The target is a DUF1659 domain-containing protein from Clostridia.

Target sequence: MAVTESSKVSVLRLKFAVGETSGGDIKYKRKDIKNVKADATKEDVYAVGKALSDLLETKADVIAKVDEADLEKSM

Starting antibody Fv, numbered sequentially along each chain: VH: EVKLVESGGGLVKPGGSLKLSCAASGFTISSSIISWVRQTPEKRLEWVATIFPKGGLIYSLDSVKGRFTFFRDNARNTLYLQMSSLRSEDTAMYFCSRLHRGSPKSYWGQGTLVTVSS VL: DVLMTQTPLSLPVGLGDQASISCRSSQSVADFDGTSFLEWYLQKPGQSPKLLIYKASNRASGVPDRFSGSGSGTDFTLKISRVEAEDLGVYYCFQDLYQSSTFGGGTKLEIK

The two are predicted to dock like this:
Amino acid sequence: MAVTESSKVSVLRLKFAVGETSGGDIKYKRKDIKNVKADATKEDVYAVGKALSDLLETKADVIAKVDEADLEKSM
Amino acid sequence: EVKLVESGGGLVKPGGSLKLSCAASGFTISSSIISWVRQTPEKRLEWVATIFPKGGLIYSLDSVKGRFTFFRDNARNTLYLQMSSLRSEDTAMYFCSRLHRGSPKSYWGQGTLVTVSS
Amino acid sequence: DVLMTQTPLSLPVGLGDQASISCRSSQSVADFDGTSFLEWYLQKPGQSPKLLIYKASNRASGVPDRFSGSGSGTDFTLKISRVEAEDLGVYYCFQDLYQSSTFGGGTKLEIK
């Protein structure tokens, strides 16, 4: 049985530290940039993320690519 | 108990290099935001760099970019600051701290002294 | 870089007096939600800096209620309602909104 991916969606995610939870973890805000091509290279997504973080003039914690797809049984 | 201990300071000539250590205990350094702050002989505090967890982004003073680099050693729970092309204006007590925006607590080491002179 | 200007540079006080320290930033240190990322630190002689106030007006853990912070945007004040001997040292404001974080020049609180 083979399983395939469909309905691929990718976002570029920036996270910003803004405080601390009651349990002592870092509290984050996030900004997601939608409509990133699922096959975009990690290098290109990172470069766009870095450029966007510089335009925002504040410290971003991390640049992430978040990928989502439906898993389907193939015929 | 959260503790930070800086080490590796010393006397160097201009153009020289030093490697500072920030050893952590009581918390995991790899998941923490760590900053370096230096205090000049005139007692001014100057933020030097912030290093985000998980190989995240690094922000630093423009005057140290290209000269200061940062490494985490998760096995030793230690952050390193490699300084090169040192200048007299880099003379300061160097603190590492667990310090991030909006936190109700900060944790600081005791500092390690770097002296850059002819 | 955001310039942080503290006044006064030296503040002599009597024990039990109120003290007030000003910090002004050259541009707003508030994020898009209006939260000012402005902190106050105290450094006692021979010690590392210690957080007193975060987000302009919140007392850090373990800080006595005689310390209060106020202000937003560009103008901030730290007040000490009844100065005690343990409060002596140098006070620094600090902004941590921008990619370069900056300290003020410090205010030395001392007995007159």
């Amino acid at each position: 049985m083979a399983v395939t991916e469909s309905s691929k969606v990718s976002v570029l995610r920036l996270k910003f530290a803004v405080g601390e939870t009651s349990g002592g973890d870092i509290k984050y805000k996030r900004k997601d940039i939608k409509n990133v091509k699922a096959d975009a290279t990690k290098e290109d997504v990172y470069a766009v993320g870095k450029a966007l973080s510089d335009l925002l003039e504040t410290k971003a914690d991390v640049i992430a690519k978040v990928d989502e797809a439906d898993l389907e049984k193939s015929m | 108990e959260v503790k930070l201990v800086e080490s590796g300071g010393g006397l160097v000539k201009p153009g020289g290099s030093l490697k500072l250590s920030c050893a952590a205990s009581g918390f995991t350094i790899s998941s923490s935001i760590i900053s370096w702050v230096r205090q000049t002989p005139e007692k001014r505090l100057e933020w030097v760099a912030t290093i985000f967890p998980k190989g995240g982004l690094i922000y630093s003073l423009d005057s140290v970019k290209g000269r200061f680099t940062f490494f985490r050693d998760n096995a030793r729970n230690t952050l390193y600051l490699q300084m090169s092309s040192l200048r007299s204006e880099d003379t300061a007590m160097y603190f590492c701290s667990r310090l991030h925006r909006g936190s109700p607590k900060s944790y600081w080491g005791q500092g390690t002294l770097v002296t850059v002179s002819s | 870089d955001v310039l942080m200007t503290q006044t006064p540079l030296s503040l002599p006080v009597g024990l039990g007096d109120q003290a007030s320290i000003s910090c002004r930033s050259s541009q707003s240190v508030a994020d898009f939600d209006g939260t000012s990322f402005l902190e106050w630190y105290l450094q006692k002689p021979g010690q590392s800096p210690k957080l007193l106030i975060y987000k302009a007006s919140n007392r850090a853990s373990g800080v006595p209620d005689r310390f209060s912070g106020s202000g937003s945007g560009t103008d901030f004040t730290l007040k000490i309602s009844r100065v005690e001997a343990e409060d002596l040292g140098v006070y620094y404001c600090f902004q941590d909104l921008y990619q370069s974080s900056t300290f003020g020049g410090g205010t030395k609180l001392e007995i007159k």

Every structure and outcome here is a computed prediction, with no measurement behind it.

## Round 1

Problem: The starting design is the first template. The mutations are L to I at VH position 57, K to N at VL 55 and L to N at VL 97. VH L57 lies against target K50, A60 and I63, while VL K55 and L97 hydrogen-bond to target V18 and T58, respectively. Is the set beneficial, detrimental or neutral?

Solution: Strongly detrimental to predicted binding. No reliable complex emerges, and no single mutation can be blamed.

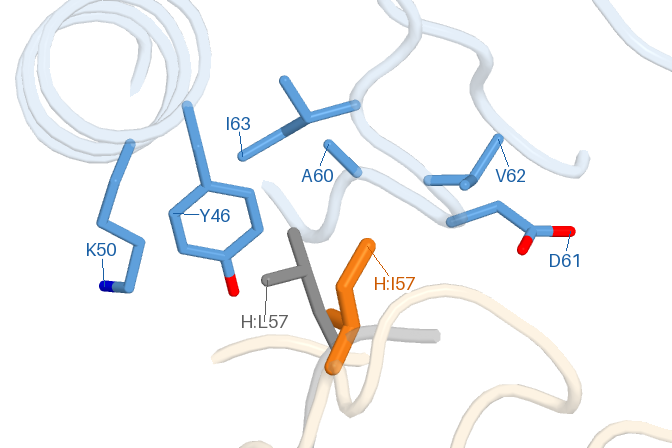
VH L57I overlaid on the earlier pose near target K50, A60 and I63, with the old side chain gray, the new orange and the target blue. These views use one predicted model apiece and draw its polar contacts as dashes; the text counts only contacts that most of the models share.

## Round 2

Problem: VL S101, in CDR-L3, hydrogen-bonds to target K59. Would you expect S to W at position 101 to destabilise the complex?

Solution: Yes, it is predicted to be less stable. The pose becomes uncertain, perhaps because tryptophan is too bulky here.

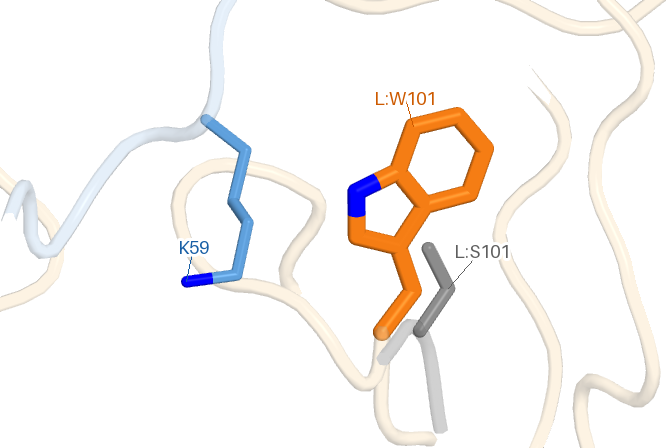
VL S101W beside target K59.

## Round 3

Problem: Should S to T at VL position 101, the same partner of target K59, go into affinity maturation?

Solution: No; predicted binding falls. Threonine only grazes K59, which also loses contact with VH W47 and T50. Even an added methyl seems to crowd this site.

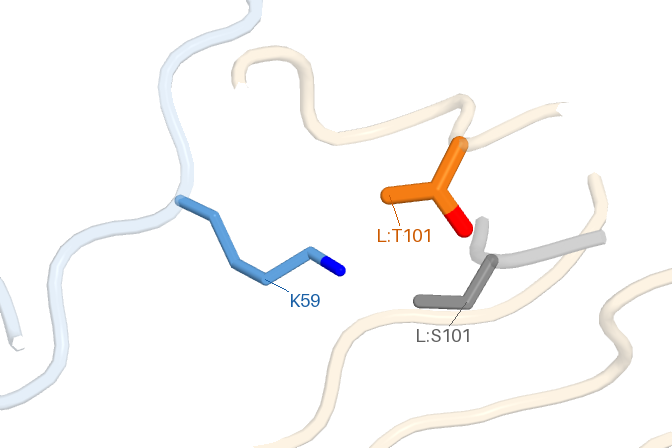
VL S101T beside target K59.

## Round 4

Problem: In CDR-H3, VH R101 hydrogen-bonds to target A17, G19, T58 and K59, and VH P104 rests against target E20. Is binding impaired by R to G at position 101 with P to V at 104?

Solution: Yes, severely, in the prediction. No dependable pose remains. Losing arginine's bonds is a plausible cause, though the proline may also matter.

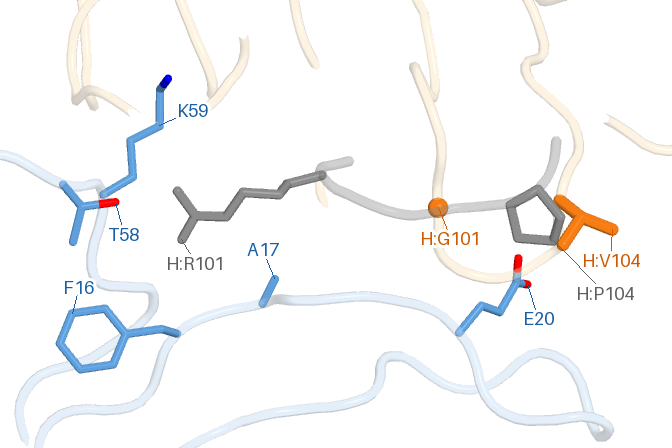
VH R101G and P104V overlaid on the earlier pose near target A17, E20, T58 and K59.

## Round 5

Problem: VH L57, in CDR-H2, contacts target K50, A60, D61 and I63. VL Q99, in CDR-L3, hydrogen-bonds to the target backbone at S53, E57 and T58. True or false: L to M at VH position 57 with Q to R at VL 99 would favor binding.

Solution: True, as modelled, and both enter the template. Methionine lies against target K50, S53, D61 and V62. Arginine bonds to the backbone of target S53, L56 and E57 and adds a salt bridge to D54. Reach and charge may help, but the credit cannot be divided.

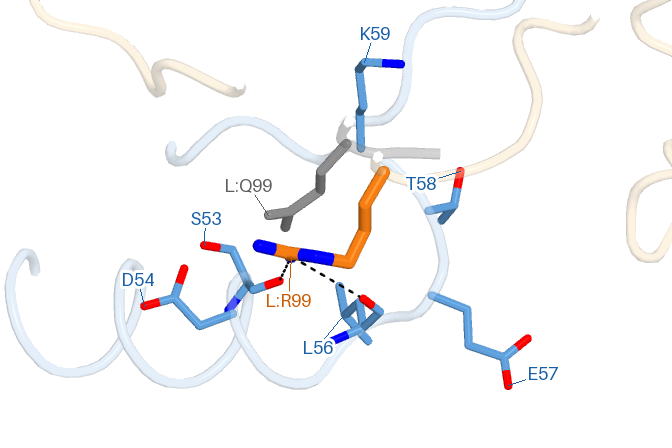
VL Q99R among target S53, D54, L56 and E57.

## Round 6

Problem: VH T50 and VL S101 both contact target K59. Choose a label for T to S at VH position 50 with S to T at VL 101: beneficial, detrimental or neutral.

Solution: Strongly detrimental, by prediction, with no trustworthy pose. The VL mutation already hurt alone, and trimming VH T50 may further loosen the fit around the lysine.

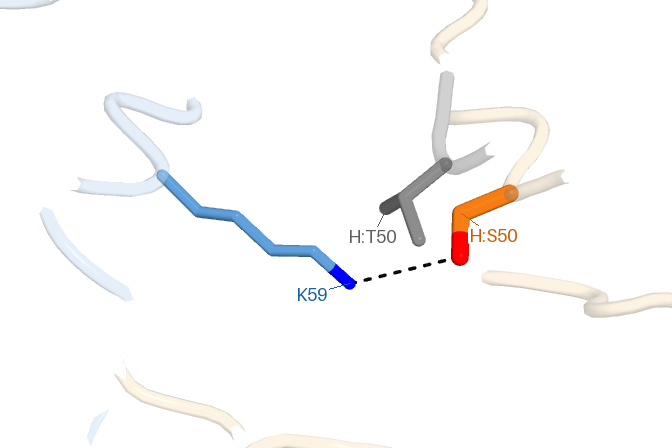
VH T50S beside target K59.

## Round 7

Problem: VL R99 pairs with target D54 and the nearby backbone. Would you expect R to H at position 99 to destabilise the complex?

Solution: Yes, modelled stability drops. Histidine still makes backbone bonds but loses the salt bridge, and VH W47 and T50 slip off target K59. A shorter, mostly neutral side chain probably suits this acidic patch less well.

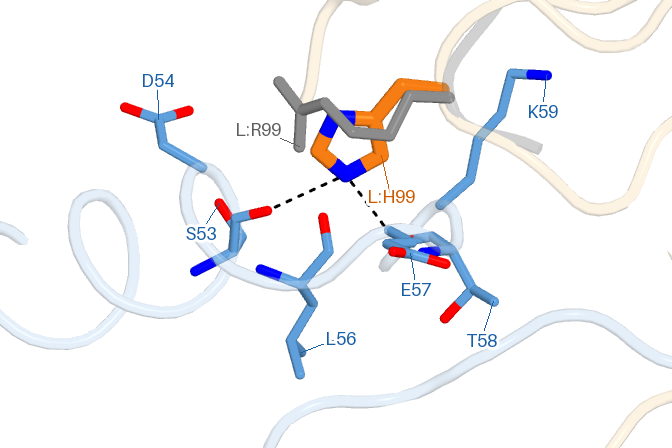
VL R99H among target S53, D54, E57 and T58.

## Round 8

Problem: VH H100 bonds to the backbone of target G19 and leans on I26, while VL D31 lightly touches target K29. Should H to I at VH position 100 with D to Q at VL 31 be carried forward?

Solution: No; the pair is expected to weaken binding. Isoleucine contacts target G19, E20 and I26, while glutamine brushes F16 and V18. Removing a negative charge near K29 may be costly, but this round cannot separate the two.

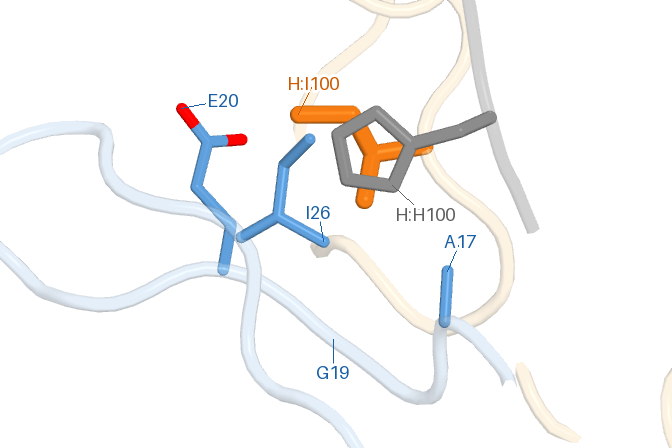
VH H100I near target G19, E20 and I26.

## Round 9

Problem: VH P53 grazes target I26, Y28 and D61, VL F32 has no lasting contact, and VL S100 skims target K59. Is binding impaired by P to L at VH position 53, F to W at VL 32 and S to T at VL 100?

Solution: No, predicted binding is enhanced, and all three join the template. Leucine makes no stable contact, while tryptophan and threonine only brush target K29 and K59, respectively. VL D31 regains a salt bridge to K29, but other bonds go, so the contacts do not clearly explain the gain.

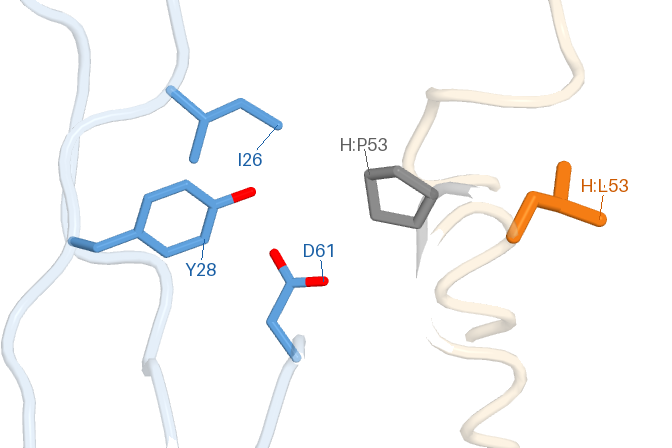
VH P53L near target I26, Y28 and D61.

## Round 10

Problem: VH R101 bonds to target A17, G19, T58 and K59, and VH S103 skims target G19 and E20. True or false: R to S at position 101 with S to G at 103 would favor binding.

Solution: False; predicted binding falls sharply. Serine keeps only the backbone bond to G19, and glycine's contacts stay faint. Arginine's reach across two target segments is probably what is missed.

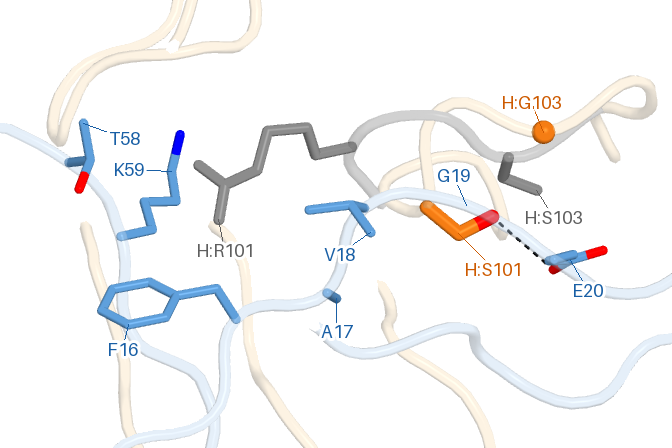
VH R101S and S103G near target A17, G19, E20, T58 and K59.

## Round 11

Problem: VH G102, in CDR-H3, lightly touches target V18, G19 and E20. Is G to P at position 102 beneficial, detrimental or neutral?

Solution: Strongly detrimental in the model. Proline presses against V18 and G19, but VH H100 loses its bond to target G19 and VH R101 its bond to target T58. The rigid ring probably distorts the loop.

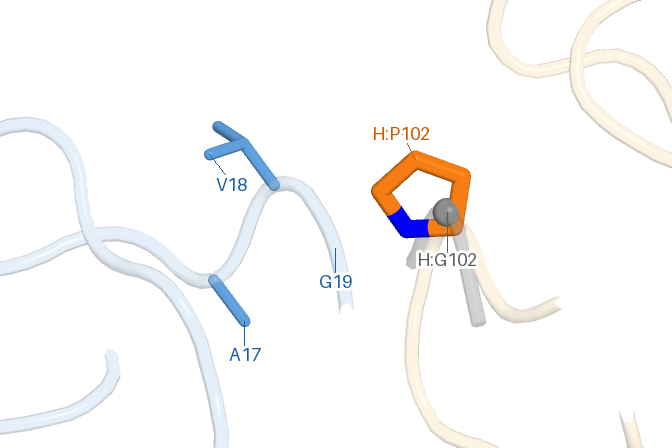
VH G102P beside target V18 and G19.

## Round 12

Problem: VH R101 links two target segments, VL W32 grazes target K29, and the VL L97 backbone bonds to target T58. Would R to T at VH position 101, W to Y at VL 32 and L to Y at VL 97 destabilise the complex?

Solution: Yes, greatly, by prediction, leaving no credible pose. Every replacement of this arginine fares badly, though always alongside other mutations.

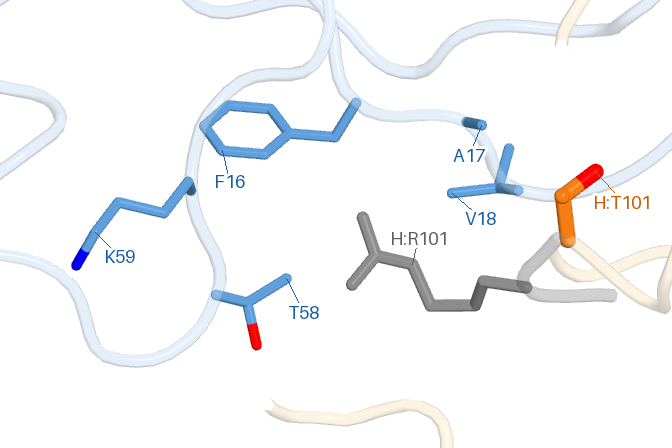
VH R101T near target A17, T58 and K59.

## Round 13

Problem: VL F37, in CDR-L1, sits against target V18, and VL L97 bonds to target T58. Should F to G at position 37 with L to G at 97 be adopted?

Solution: No; predicted binding is far weaker, and the pose is unreliable. Two glycines plausibly remove hydrophobic packing and slacken the loops.

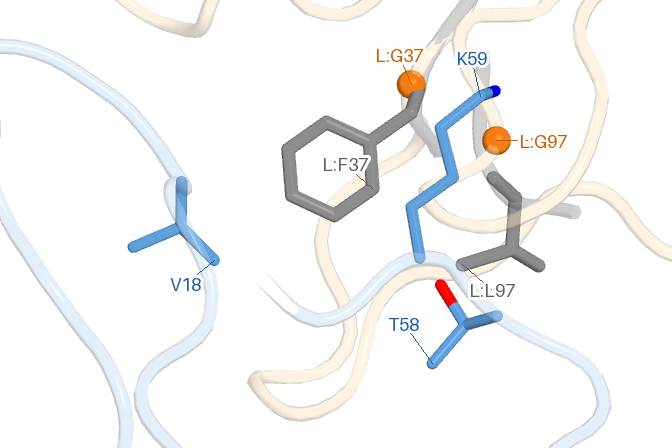
VL F37G and L97G overlaid on the earlier pose near target V18, T58 and K59.

## Round 14

Problem: Is binding impaired by F to Y at VL position 37, which contacts target V18?

Solution: No, predicted binding is about the same, and the template keeps phenylalanine. Tyrosine also rests against V18, suggesting that the ring does the work.

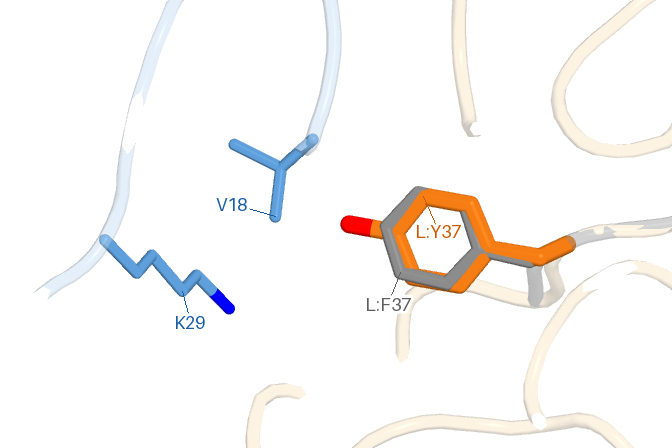
VL F37Y near target V18 and K29.

## Round 15

Problem: VH K54 sits near the like-charged target K15, VH Y59 contacts target K59 and bonds to A60, and VL L97 bonds to target T58. True or false: K to M at VH position 54, Y to R at VH 59 and L to N at VL 97 would favor binding.

Solution: False; computed binding is much poorer, with no convincing pose. Placing arginine beside the target's K59 may outweigh any relief of repulsion at K15, but no mutation is isolated.

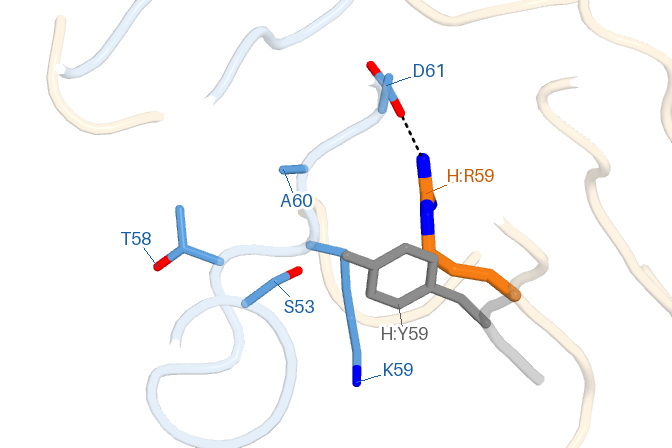
VH Y59R near target K59 and A60.

## Round 16

Problem: VH M57 now loosely touches target Y46, K50, S53, A60, D61 and I63. Choose a label for M to V at position 57: beneficial, detrimental or neutral.

Solution: Strongly detrimental to expected binding. Valine no longer reaches K50 or S53. A side chain branched next to the backbone may fit poorly, which would also agree with the isoleucine in round 1.

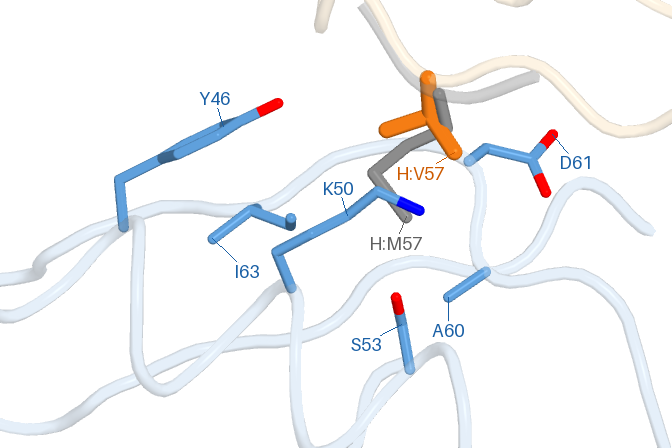
VH M57V among target Y46, K50, S53, A60 and I63.

## Round 17

Problem: VH H100 lies against target A17 and I26 and bonds to the backbone of G19. Would you expect H to I at position 100, alone, to destabilise the complex?

Solution: No, it is predicted to be stabilised, and the mutation enters the template. Isoleucine nestles against target E20 and I26, and VH S103 gains a hydrogen bond to E20. Hydrophobic packing apparently outweighs the lost G19 bond. This points to VL D31Q as the liability in round 8, although the template differed then.

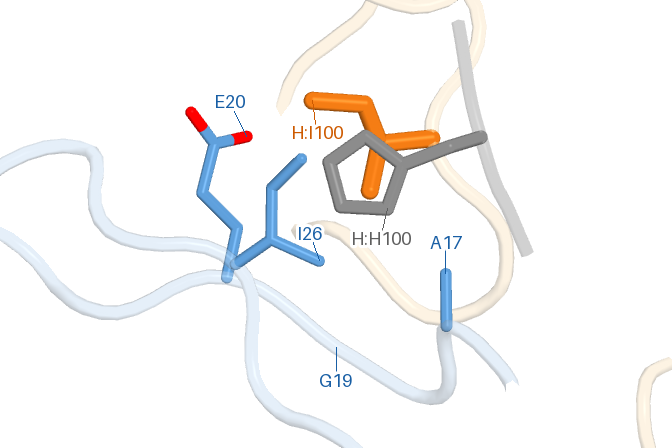
VH H100I near target A17, G19, E20 and I26.

## What the target wants

The round 17 design is the best overall, with predicted binding far better than the start. It carries VH P53L, L57M and H100I and VL F32W, Q99R and S100T.

Final sequence: VH: EVKLVESGGGLVKPGGSLKLSCAASGFTISSSIISWVRQTPEKRLEWVATIFLKGGMIYSLDSVKGRFTFFRDNARNTLYLQMSSLRSEDTAMYFCSRLIRGSPKSYWGQGTLVTVSS VL: DVLMTQTPLSLPVGLGDQASISCRSSQSVADWDGTSFLEWYLQKPGQSPKLLIYKASNRASGVPDRFSGSGSGTDFTLKISRVEAEDLGVYYCFQDLYRTSTFGGGTKLEIK

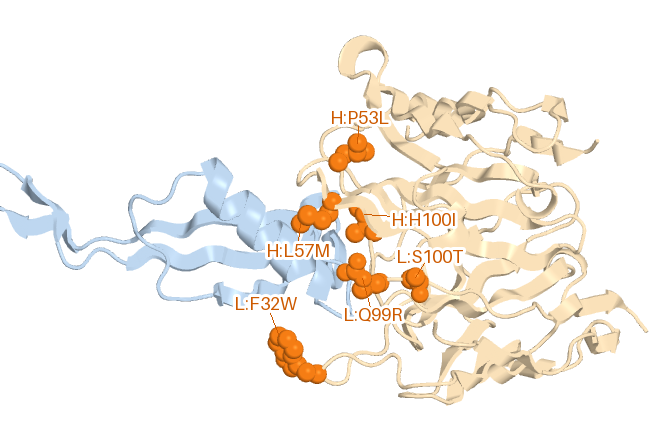
The whole final complex, with the target pale blue, the binder pale orange and the mutated side chains as orange spheres.

The predictions favor a close fit around target K59, made by VH W47, T50, F52 and Y59, with VL D96 supplying a negative charge and VL S101 a small hydrogen-bonding side chain. They favor arginine at VH 101, bonding to the target at A17 and G19 and at T58 and K59. Arginine also suits VL 99, along target S53 to T58, although its salt bridge to D54 comes and goes and is absent from the final model.

Elsewhere they favor methionine at VH 57 by target A60 and I63, isoleucine at VH 100 against target I26, an aromatic ring at VL 37 against target V18, and the aspartates at VL 31 and 33 facing target K29.

They disfavor enlarging VL S101, proline at VH 102, valine at VH 57 and histidine at VL 99. Replacing VH R101 or VL L97 also looks risky, though each is tested only in combination.